Designing an antibody Fv against an acyl carrier protein

This site on an acyl carrier protein from Eubacteriales poses a problem of mixed chemistry. Its helices expose hydrophobic side chains among acidic residues and a few basic ones, so a binder must cover nonpolar surface while leaving the neighbouring charges either paired or solvated.

Target sequence: MEVWNIITQKIEDIKDVTVPITRESHLYTDLGFDSLAFVSLLFRLEEDFQISFGITEIEQCLQAGRLSELMESKIRERERVRRRP

Starting Fv: VH: DVQLQESGPSLVKPSQTLSLTCSVTGDSSSRNVFSWIRKFPGNRLEYMGYVYLGILINYNPSLKSRISITRDTSKNQYYLDLNSVTTEDTATYYCANNLFAYWGQGTLVTVSA VL: DIVLTQSPATLSVTPGNSVSLSCRASQSVGKQLHWYQQKSHESPRLLIKYGTERESGIPSRFRGRGRGTRFRLSINSVETEDFGMYFCQQLQNSNLTFGGGTKLEIK

In silico complex, binder last:
Amino acid sequence: MEVWNIITQKIEDIKDVTVPITRESHLYTDLGFDSLAFVSLLFRLEEDFQISFGITEIEQCLQAGRLSELMESKIRERERVRRRP
Amino acid sequence: DVQLQESGPSLVKPSQTLSLTCSVTGDSSSRNVFSWIRKFPGNRLEYMGYVYLGILINYNPSLKSRISITRDTSKNQYYLDLNSVTTEDTATYYCANNLFAYWGQGTLVTVSA
Amino acid sequence: DIVLTQSPATLSVTPGNSVSLSCRASQSVGKQLHWYQQKSHESPRLLIKYGTERESGIPSRFRGRGRGTRFRLSINSVETEDFGMYFCQQLQNSNLTFGGGTKLEIK
Repeated sequence: MEVWNIITQKIEDIKDVTVPITRESHLYTDLGFDSLAFVSLLFRLEEDFQISFGITEIEQCLQAGRLSELMESKIRERERVRRRP
Repeated sequence: DVQLQESGPSLVKPSQTLSLTCSVTGDSSSRNVFSWIRKFPGNRLEYMGYVYLGILINYNPSLKSRISITRDTSKNQYYLDLNSVTTEDTATYYCANNLFAYWGQGTLVTVSA
Repeated sequence: DIVLTQSPATLSVTPGNSVSLSCRASQSVGKQLHWYQQKSHESPRLLIKYGTERESGIPSRFRGRGRGTRFRLSINSVETEDFGMYFCQQLQNSNLTFGGGTKLEIK
């Protein structure tokens, strides 16, 4: 399943979203997130994908598309580490 | 295994500051979401606040004027300060990590003259 | 504030029978609801996260269901170690709240 589809499903699990989710959607202003919803989303993604977000990375991920790009990068990094002998 | 242990005074006088420490031990990436919760007499649980990654902090609005949650990353410890306590702050205080997944054993704090 | 109302306040059951505990939210919390067990003299223990997902190590006799405003925790074939308090918690907004609890006791 594409990372984007996973992220949109997780957003919908947290919020009853009434507008289409696009890559330009701002989690707070467009999708109604508060700080707890954001932290919950990030924590759930860290658990489900076995990845870790850094402080500076999450500050740049208030748009859904940016979060998807960060996720893809983290998954690729995790896969490289797993394959090293 | 992650272990959390609350420590601090068991008795605090009204108007003073309640200060507690949560020590985190064991092999874990538990730096994600760390929380303080308290349980009043009568089994009522109250969320107090959380910190994510050491910097994203949220407090229960009813406590916001008197609560502080901080972290010492070198000691893997989290701190709770609750100012200007009253007898209504008597409770068992818990720390928890992984967004309330793992809880410490709790420490009873009594506020009494 | 989101108020979580748990019912019943006390539930008496004979071991081996099944029970269902209710948690109703005053407004939608999506799937952002967790269930905890707290036995006497113990810390709360996370049982169910996000409405339906069992935490690792939790027996399959515990099942959560629901979304929005109505949630239930089912315990199939209650065992003697299951007696204690059960709390729900919403994580939908920044003022997180817990329900008042259901006491599960032996009949």

Structures and outcomes alike are computed, with no assay behind any verdict. Numbering is sequential along each chain and follows no antibody convention. Initially, the heavy chain covers target V39, L42, F43 and I58, while the light chain meets target D13, I14, D34 and R44. Each trial modifies the working design, the best so far, and only improvements are carried forward.

1. Given L to F at heavy-chain position 53, the variant is expected to fall short of the working design in binding. This CDR-H2 leucine rests against target I55 and I58. The variant cannot be placed reliably, so its contacts offer no explanation.

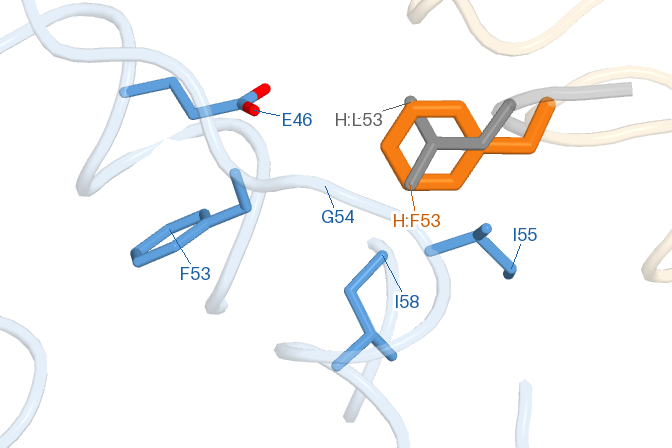
L (gray) to F (orange) at heavy-chain position 53, with target residues including I55 and I58 in blue. Only one of the repeated predictions is pictured each time, with dashes for its possible hydrogen bonds; the description keeps to bonds found in a majority of the models.

2. With L to F at heavy-chain position 53 and L to V at light-chain position 96, predicted binding stays about level. The phenylalanine leaves target I55 for target F53 and G54, keeping I58, while the CDR-L3 valine preserves contact with target L36. Valine may offset the ring's cost, though how is unclear.

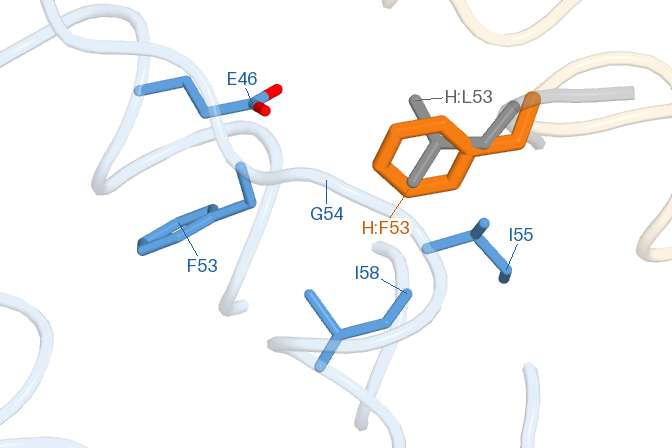
L to F at heavy-chain position 53, beside target F53, G54 and I58.

3. The variant with L to Y at heavy-chain position 53 greatly underperforms the working design in modelled binding. No dependable pose emerges. The nonpolar patch that leucine covers may accommodate a ring poorly, especially one bearing a hydroxyl.

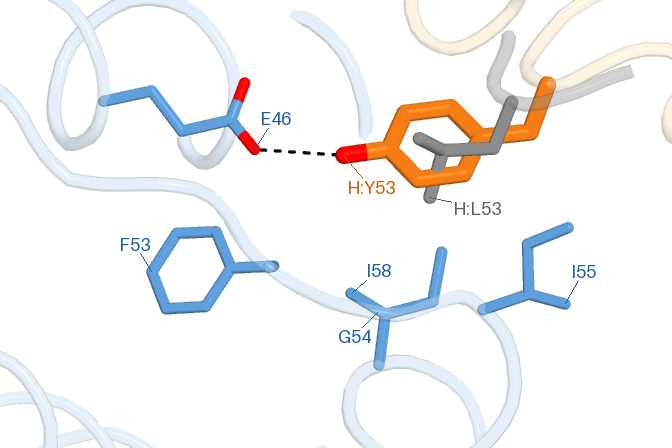
L to Y at heavy-chain position 53, near target I55 and I58.

4. With Y to L at both heavy-chain position 52 and light-chain position 50, computed affinity decreases sharply. The heavy-chain tyrosine contacts target V39 and L42 and hydrogen-bonds to E46; the light-chain tyrosine lies against target R44. Leucine supplies neither ring nor hydroxyl, but the new geometry is uncertain and neither replacement is isolated.

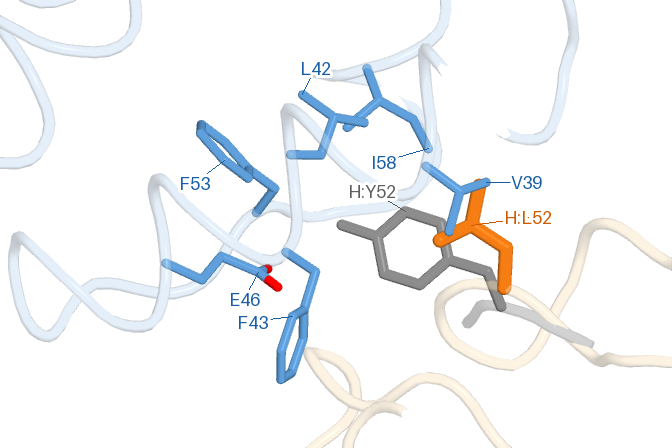
Y to L at heavy-chain position 52, superimposed on the earlier design's pose, with target V39, L42 and E46.

5. The variant with S to H at heavy-chain position 29 and S to N at light-chain position 94 is predicted to bind more tightly. The CDR-H1 histidine grazes target S52, where serine had no steady partner. The CDR-L3 asparagine keeps hydrogen bonding to target D34 and S35 and bonds to the target L36 backbone, which heavy-chain Y50 releases. Elsewhere, heavy-chain N32 bonds to target E46 and light-chain Q32 to target S40. The amide's longer reach may help, although credit cannot be divided. Both replacements are kept.

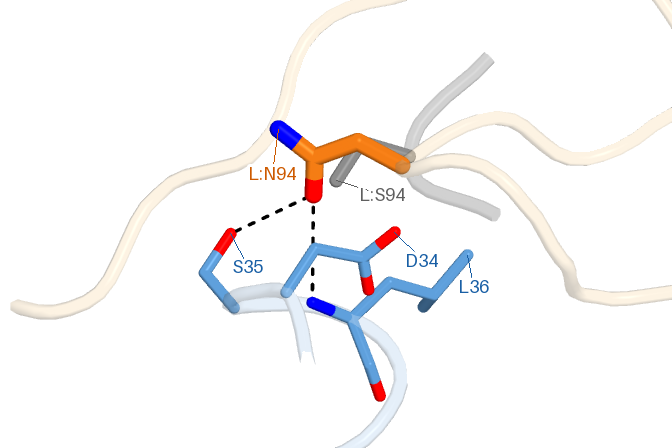
S to N at light-chain position 94, with target D34, S35 and L36.

6. Carrying L to V at heavy-chain position 53 and N to Q at light-chain position 93, the binder is predicted to bind far worse. Valine may be too short to reach target I55 and I58, or glutamine may disturb asparagine's backbone hydrogen bond to target D34. Without a trustworthy pose, both remain conjecture.

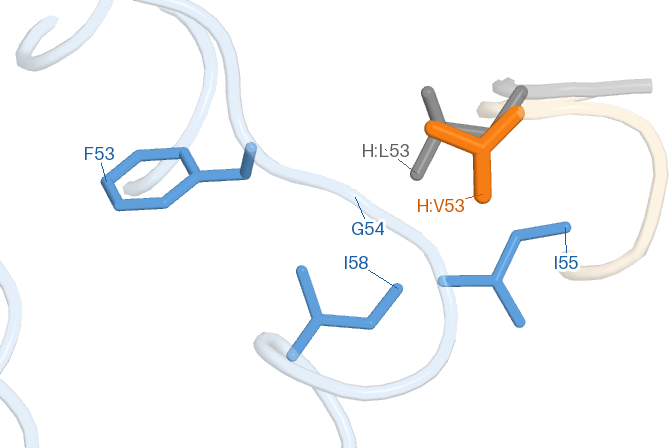
L to V at heavy-chain position 53, near target I55 and I58.

7. Given H to I at heavy-chain position 29 and L to Y at heavy-chain position 53, binding is expected to fall far short of the working design. The variant's placement is unresolved. Histidine only brushes target S52, and tyrosine alone causes a large loss in trial 3, making it the likelier cause.

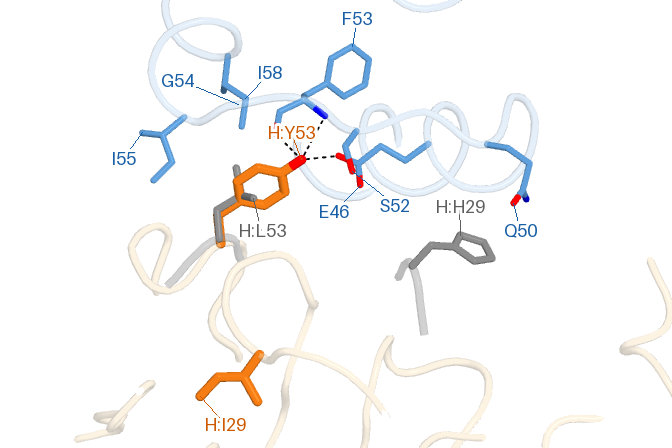
H to I at heavy-chain position 29 and L to Y at heavy-chain position 53, with target S52, I55 and I58.

8. With K to H at light-chain position 31 and N to Q at light-chain position 93, modelled binding falls. Histidine still touches target D13 but loses lysine's backbone hydrogen bond to it, and glutamine loses the backbone bond to target D34. Light-chain bonds to target E12 and S40 also disappear, suggesting that the loops sit less well.

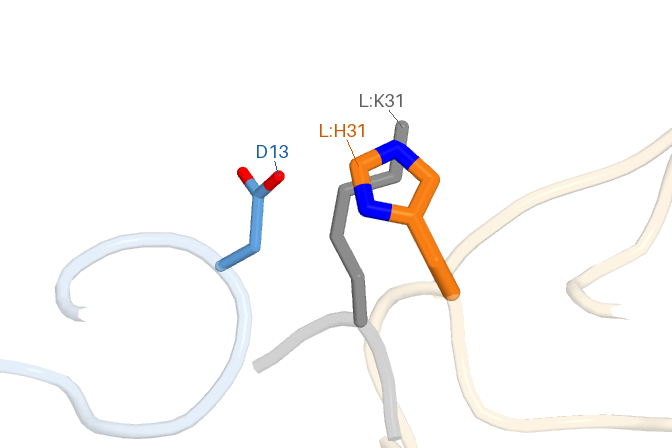
K to H at light-chain position 31, beside target D13.

9. The variant with L to F at heavy-chain position 53, now on the updated working design, underperforms it in predicted binding. The ring exchanges target I55 for target F53 and G54, and heavy-chain N32 loses its bond to target E46. Fitting the extra bulk may unsettle neighbouring contacts.

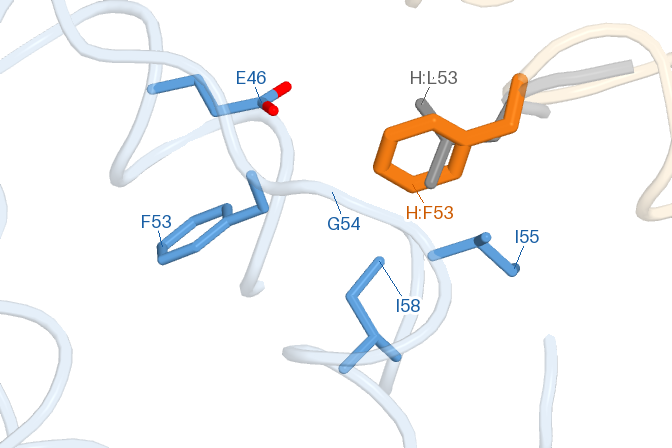
L to F at heavy-chain position 53, with target E46, F53, G54 and I58.

10. With H to N at heavy-chain position 29 and S to R at light-chain position 28, computed affinity decreases. Arginine turns serine's hydrogen bond with target D16 into a salt bridge, but asparagine has no steady contact, and heavy-chain N32 again releases target E46. The new charge pair apparently does not compensate.

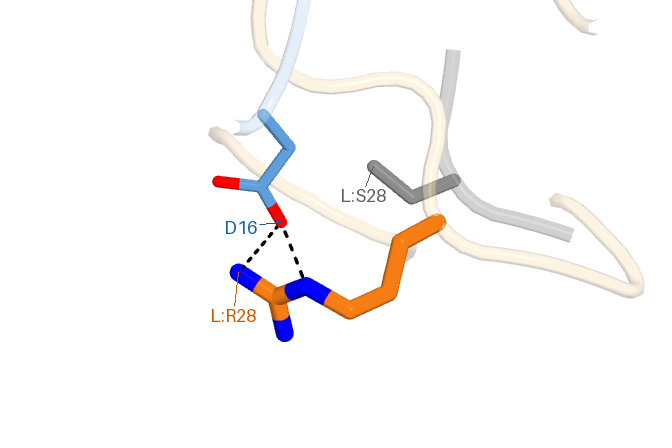
S to R at light-chain position 28, beside target D16.

11. The variant with S to D at light-chain position 28 and L to Q at light-chain position 96 is predicted to bind less tightly. Aspartate confronts target D16 with a like charge, glutamine sets a polar group against target L36, and light-chain K31 loses target D13. Either mismatch could outweigh the hydrogen bonds that heavy-chain Y50 gains.

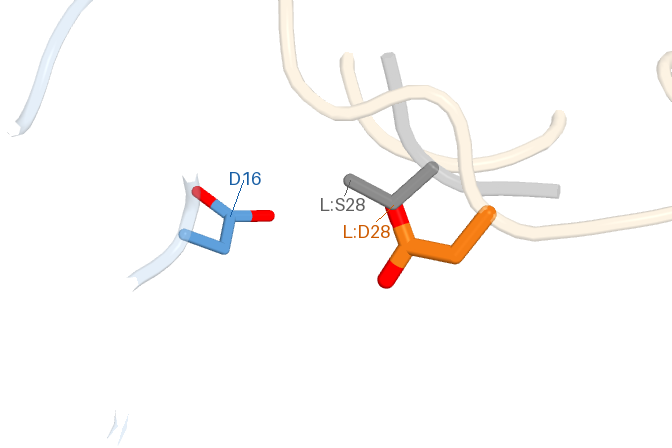
S to D at light-chain position 28, beside target D16.

12. Carrying L to F at heavy-chain position 99 and G to A at light-chain position 30, the binder is predicted to bind better. The CDR-H3 phenylalanine extends leucine's contact with target F43 to L36 and V39. Alanine settles against target I14, which glycine only skims, and heavy-chain N98 gains a hydrogen bond to target E47. Fuller hydrophobic burial plausibly explains the joint gain, and both replacements are kept.

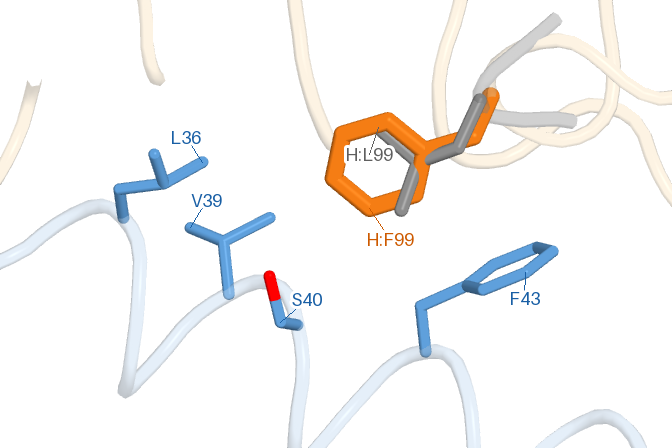
L to F at heavy-chain position 99, with target L36, V39 and F43.

13. Given Y to R at light-chain position 50 and L to R at light-chain position 96, binding is expected roughly to equal the working design's. Both arginines preserve the earlier packing, against target R44 and L36 respectively. Light-chain R50 forms a salt bridge with target E47 but approaches the positive R44, so attraction and repulsion may cancel.

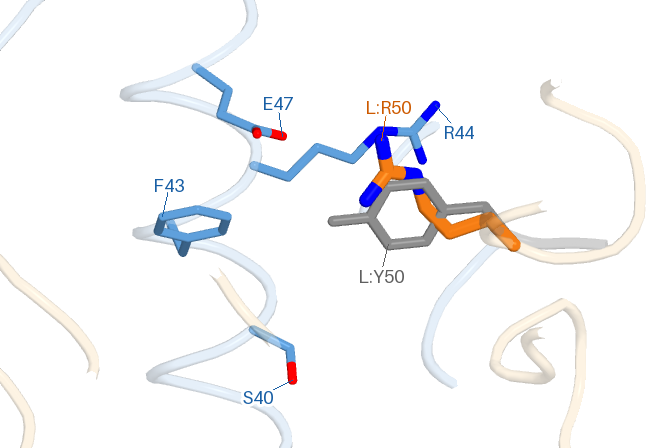
Y to R at light-chain position 50, with target R44 and E47.

14. With L to I at light-chain position 91, predicted binding falls. Either isomer touches target L36, but light-chain N94 and L96 now lose their contacts with it, and light-chain R67 loses its salt bridge to target D13. Branching nearer the backbone may distort CDR-L3.

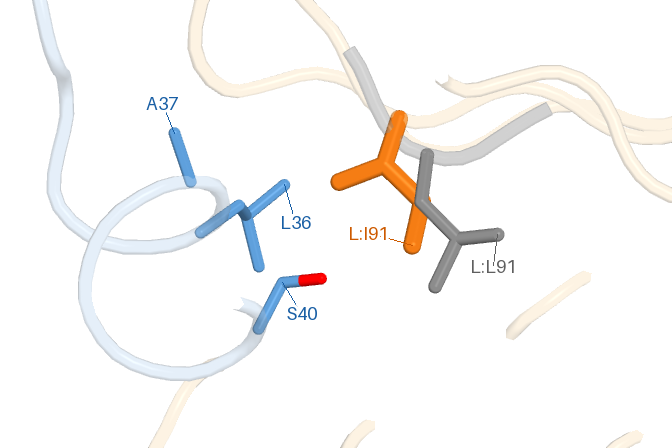
L to I at light-chain position 91, near target L36, A37 and S40.

15. The variant with N to L at heavy-chain position 98 and Q to Y at light-chain position 32 underperforms the working design in modelled binding. Leucine trades target F43 and E47 for V39 and S40, while tyrosine keeps target I14 and adds hydrogen bonds to D13 and S40. Heavy-chain L53 and F99 lose target I58 and V39 respectively, suggesting that the new contacts displace useful ones.

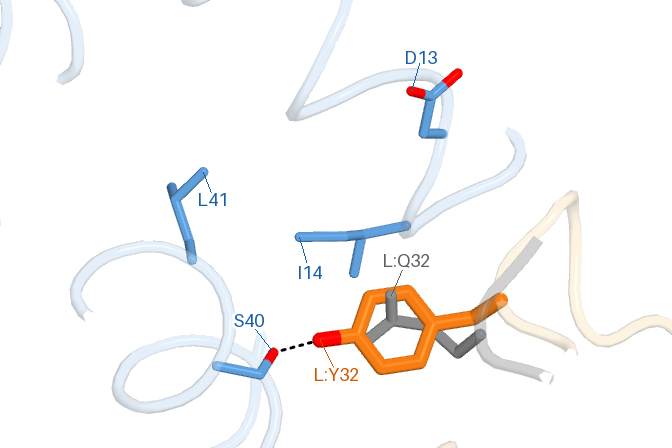
Q to Y at light-chain position 32, with target D13, I14 and S40.

16. With Q to M at light-chain position 32, computed affinity increases. Both side chains lie against target I14, but flexible, nonpolar methionine probably suits it better than an amide. Meanwhile, light-chain R67 moves its salt bridge from target D13 to D16, and light-chain N94 releases target S35. The replacement is kept.

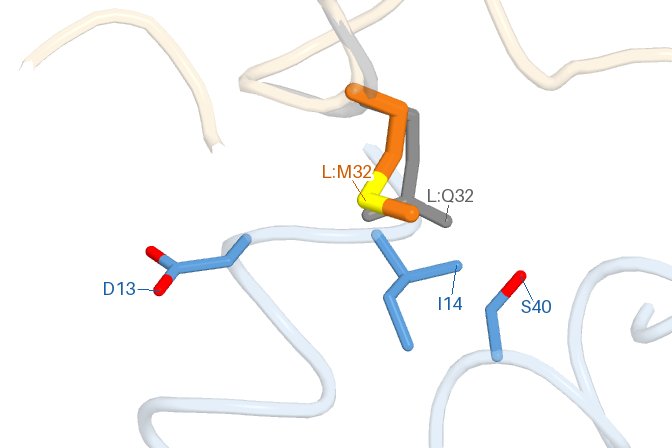
Q to M at light-chain position 32, with target D13, I14 and S40.

17. The variant with L to R at heavy-chain position 56 and F to L at heavy-chain position 99 is predicted to bind far less tightly. Both positions lose target V39: arginine turns to target F38 and I58, while leucine retains target S40 and F43. Light-chain R67 also loses target D16. Uncovering V39 is a plausible shared cause.

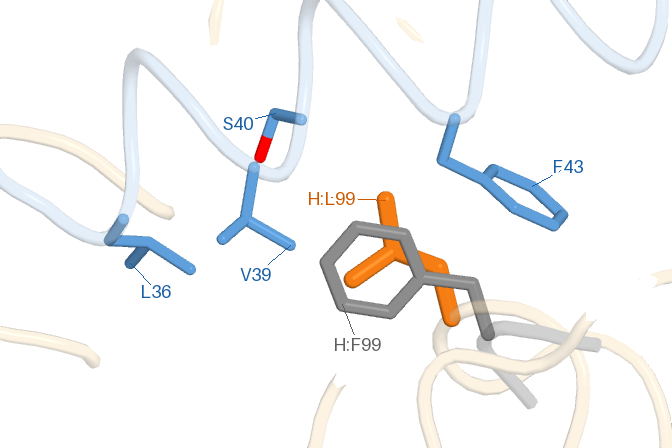
F to L at heavy-chain position 99, with target V39, S40 and F43.

18. Carrying N to S at heavy-chain position 32 and S to A at light-chain position 28, the binder is predicted to bind much like the working design. Hydrogen bonds to target E46 and D16, respectively, disappear. They may contribute little because water can satisfy the same groups.

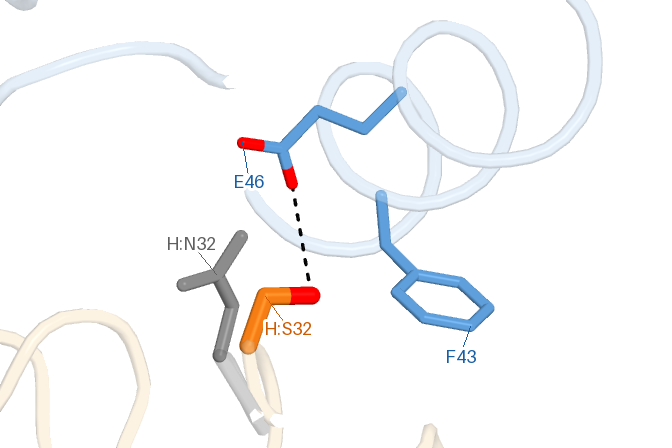
N to S at heavy-chain position 32, near target F43 and E46.

The best design is that of trial 16, predicted to bind far better than the starting Fv through a confidently modelled interface. It differs from the start in heavy-chain H29 and F99 and light-chain A30, M32 and N94.

Final Fv: VH: DVQLQESGPSLVKPSQTLSLTCSVTGDSHSRNVFSWIRKFPGNRLEYMGYVYLGILINYNPSLKSRISITRDTSKNQYYLDLNSVTTEDTATYYCANNFFAYWGQGTLVTVSA VL: DIVLTQSPATLSVTPGNSVSLSCRASQSVAKMLHWYQQKSHESPRLLIKYGTERESGIPSRFRGRGRGTRFRLSINSVETEDFGMYFCQQLQNNNLTFGGGTKLEIK

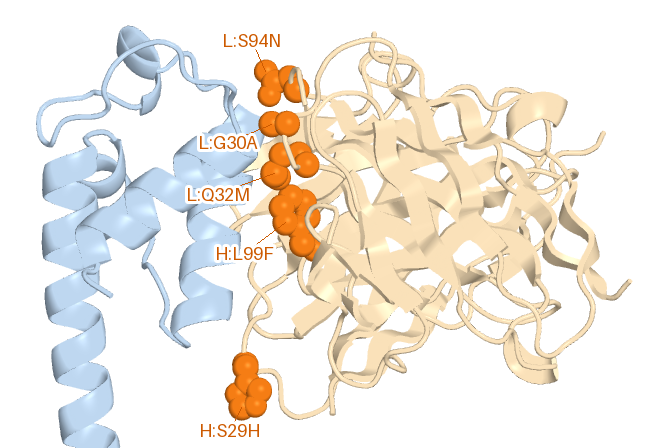
The final complex, with the target pale blue, the binder pale orange and side chains differing from the start as orange spheres.

The predictions favor a closely fitted hydrophobic centre. Heavy-chain Y50, Y52, L56 and F99 cover target V39, heavy-chain V33, N98 and F99 meet target F43, and heavy-chain Y52 also bonds to target E46. Near target I14, they favor nonpolar light-chain A30 and M32, of which only methionine is tested alone. Shape matters too: leucine is preferred to aromatic rings at heavy-chain position 53 and to isoleucine at light-chain position 91.

Around this centre, the favored designs keep the hydrogen bonds of light-chain K31 to target D13 and of light-chain N94 to target D34 and L36, while those of heavy-chain N32 and light-chain S28 appear dispensable. The predictions argue against uncovering target V39, against adding contacts at the expense of neighbouring ones and, more tentatively, against placing an acid beside target D16.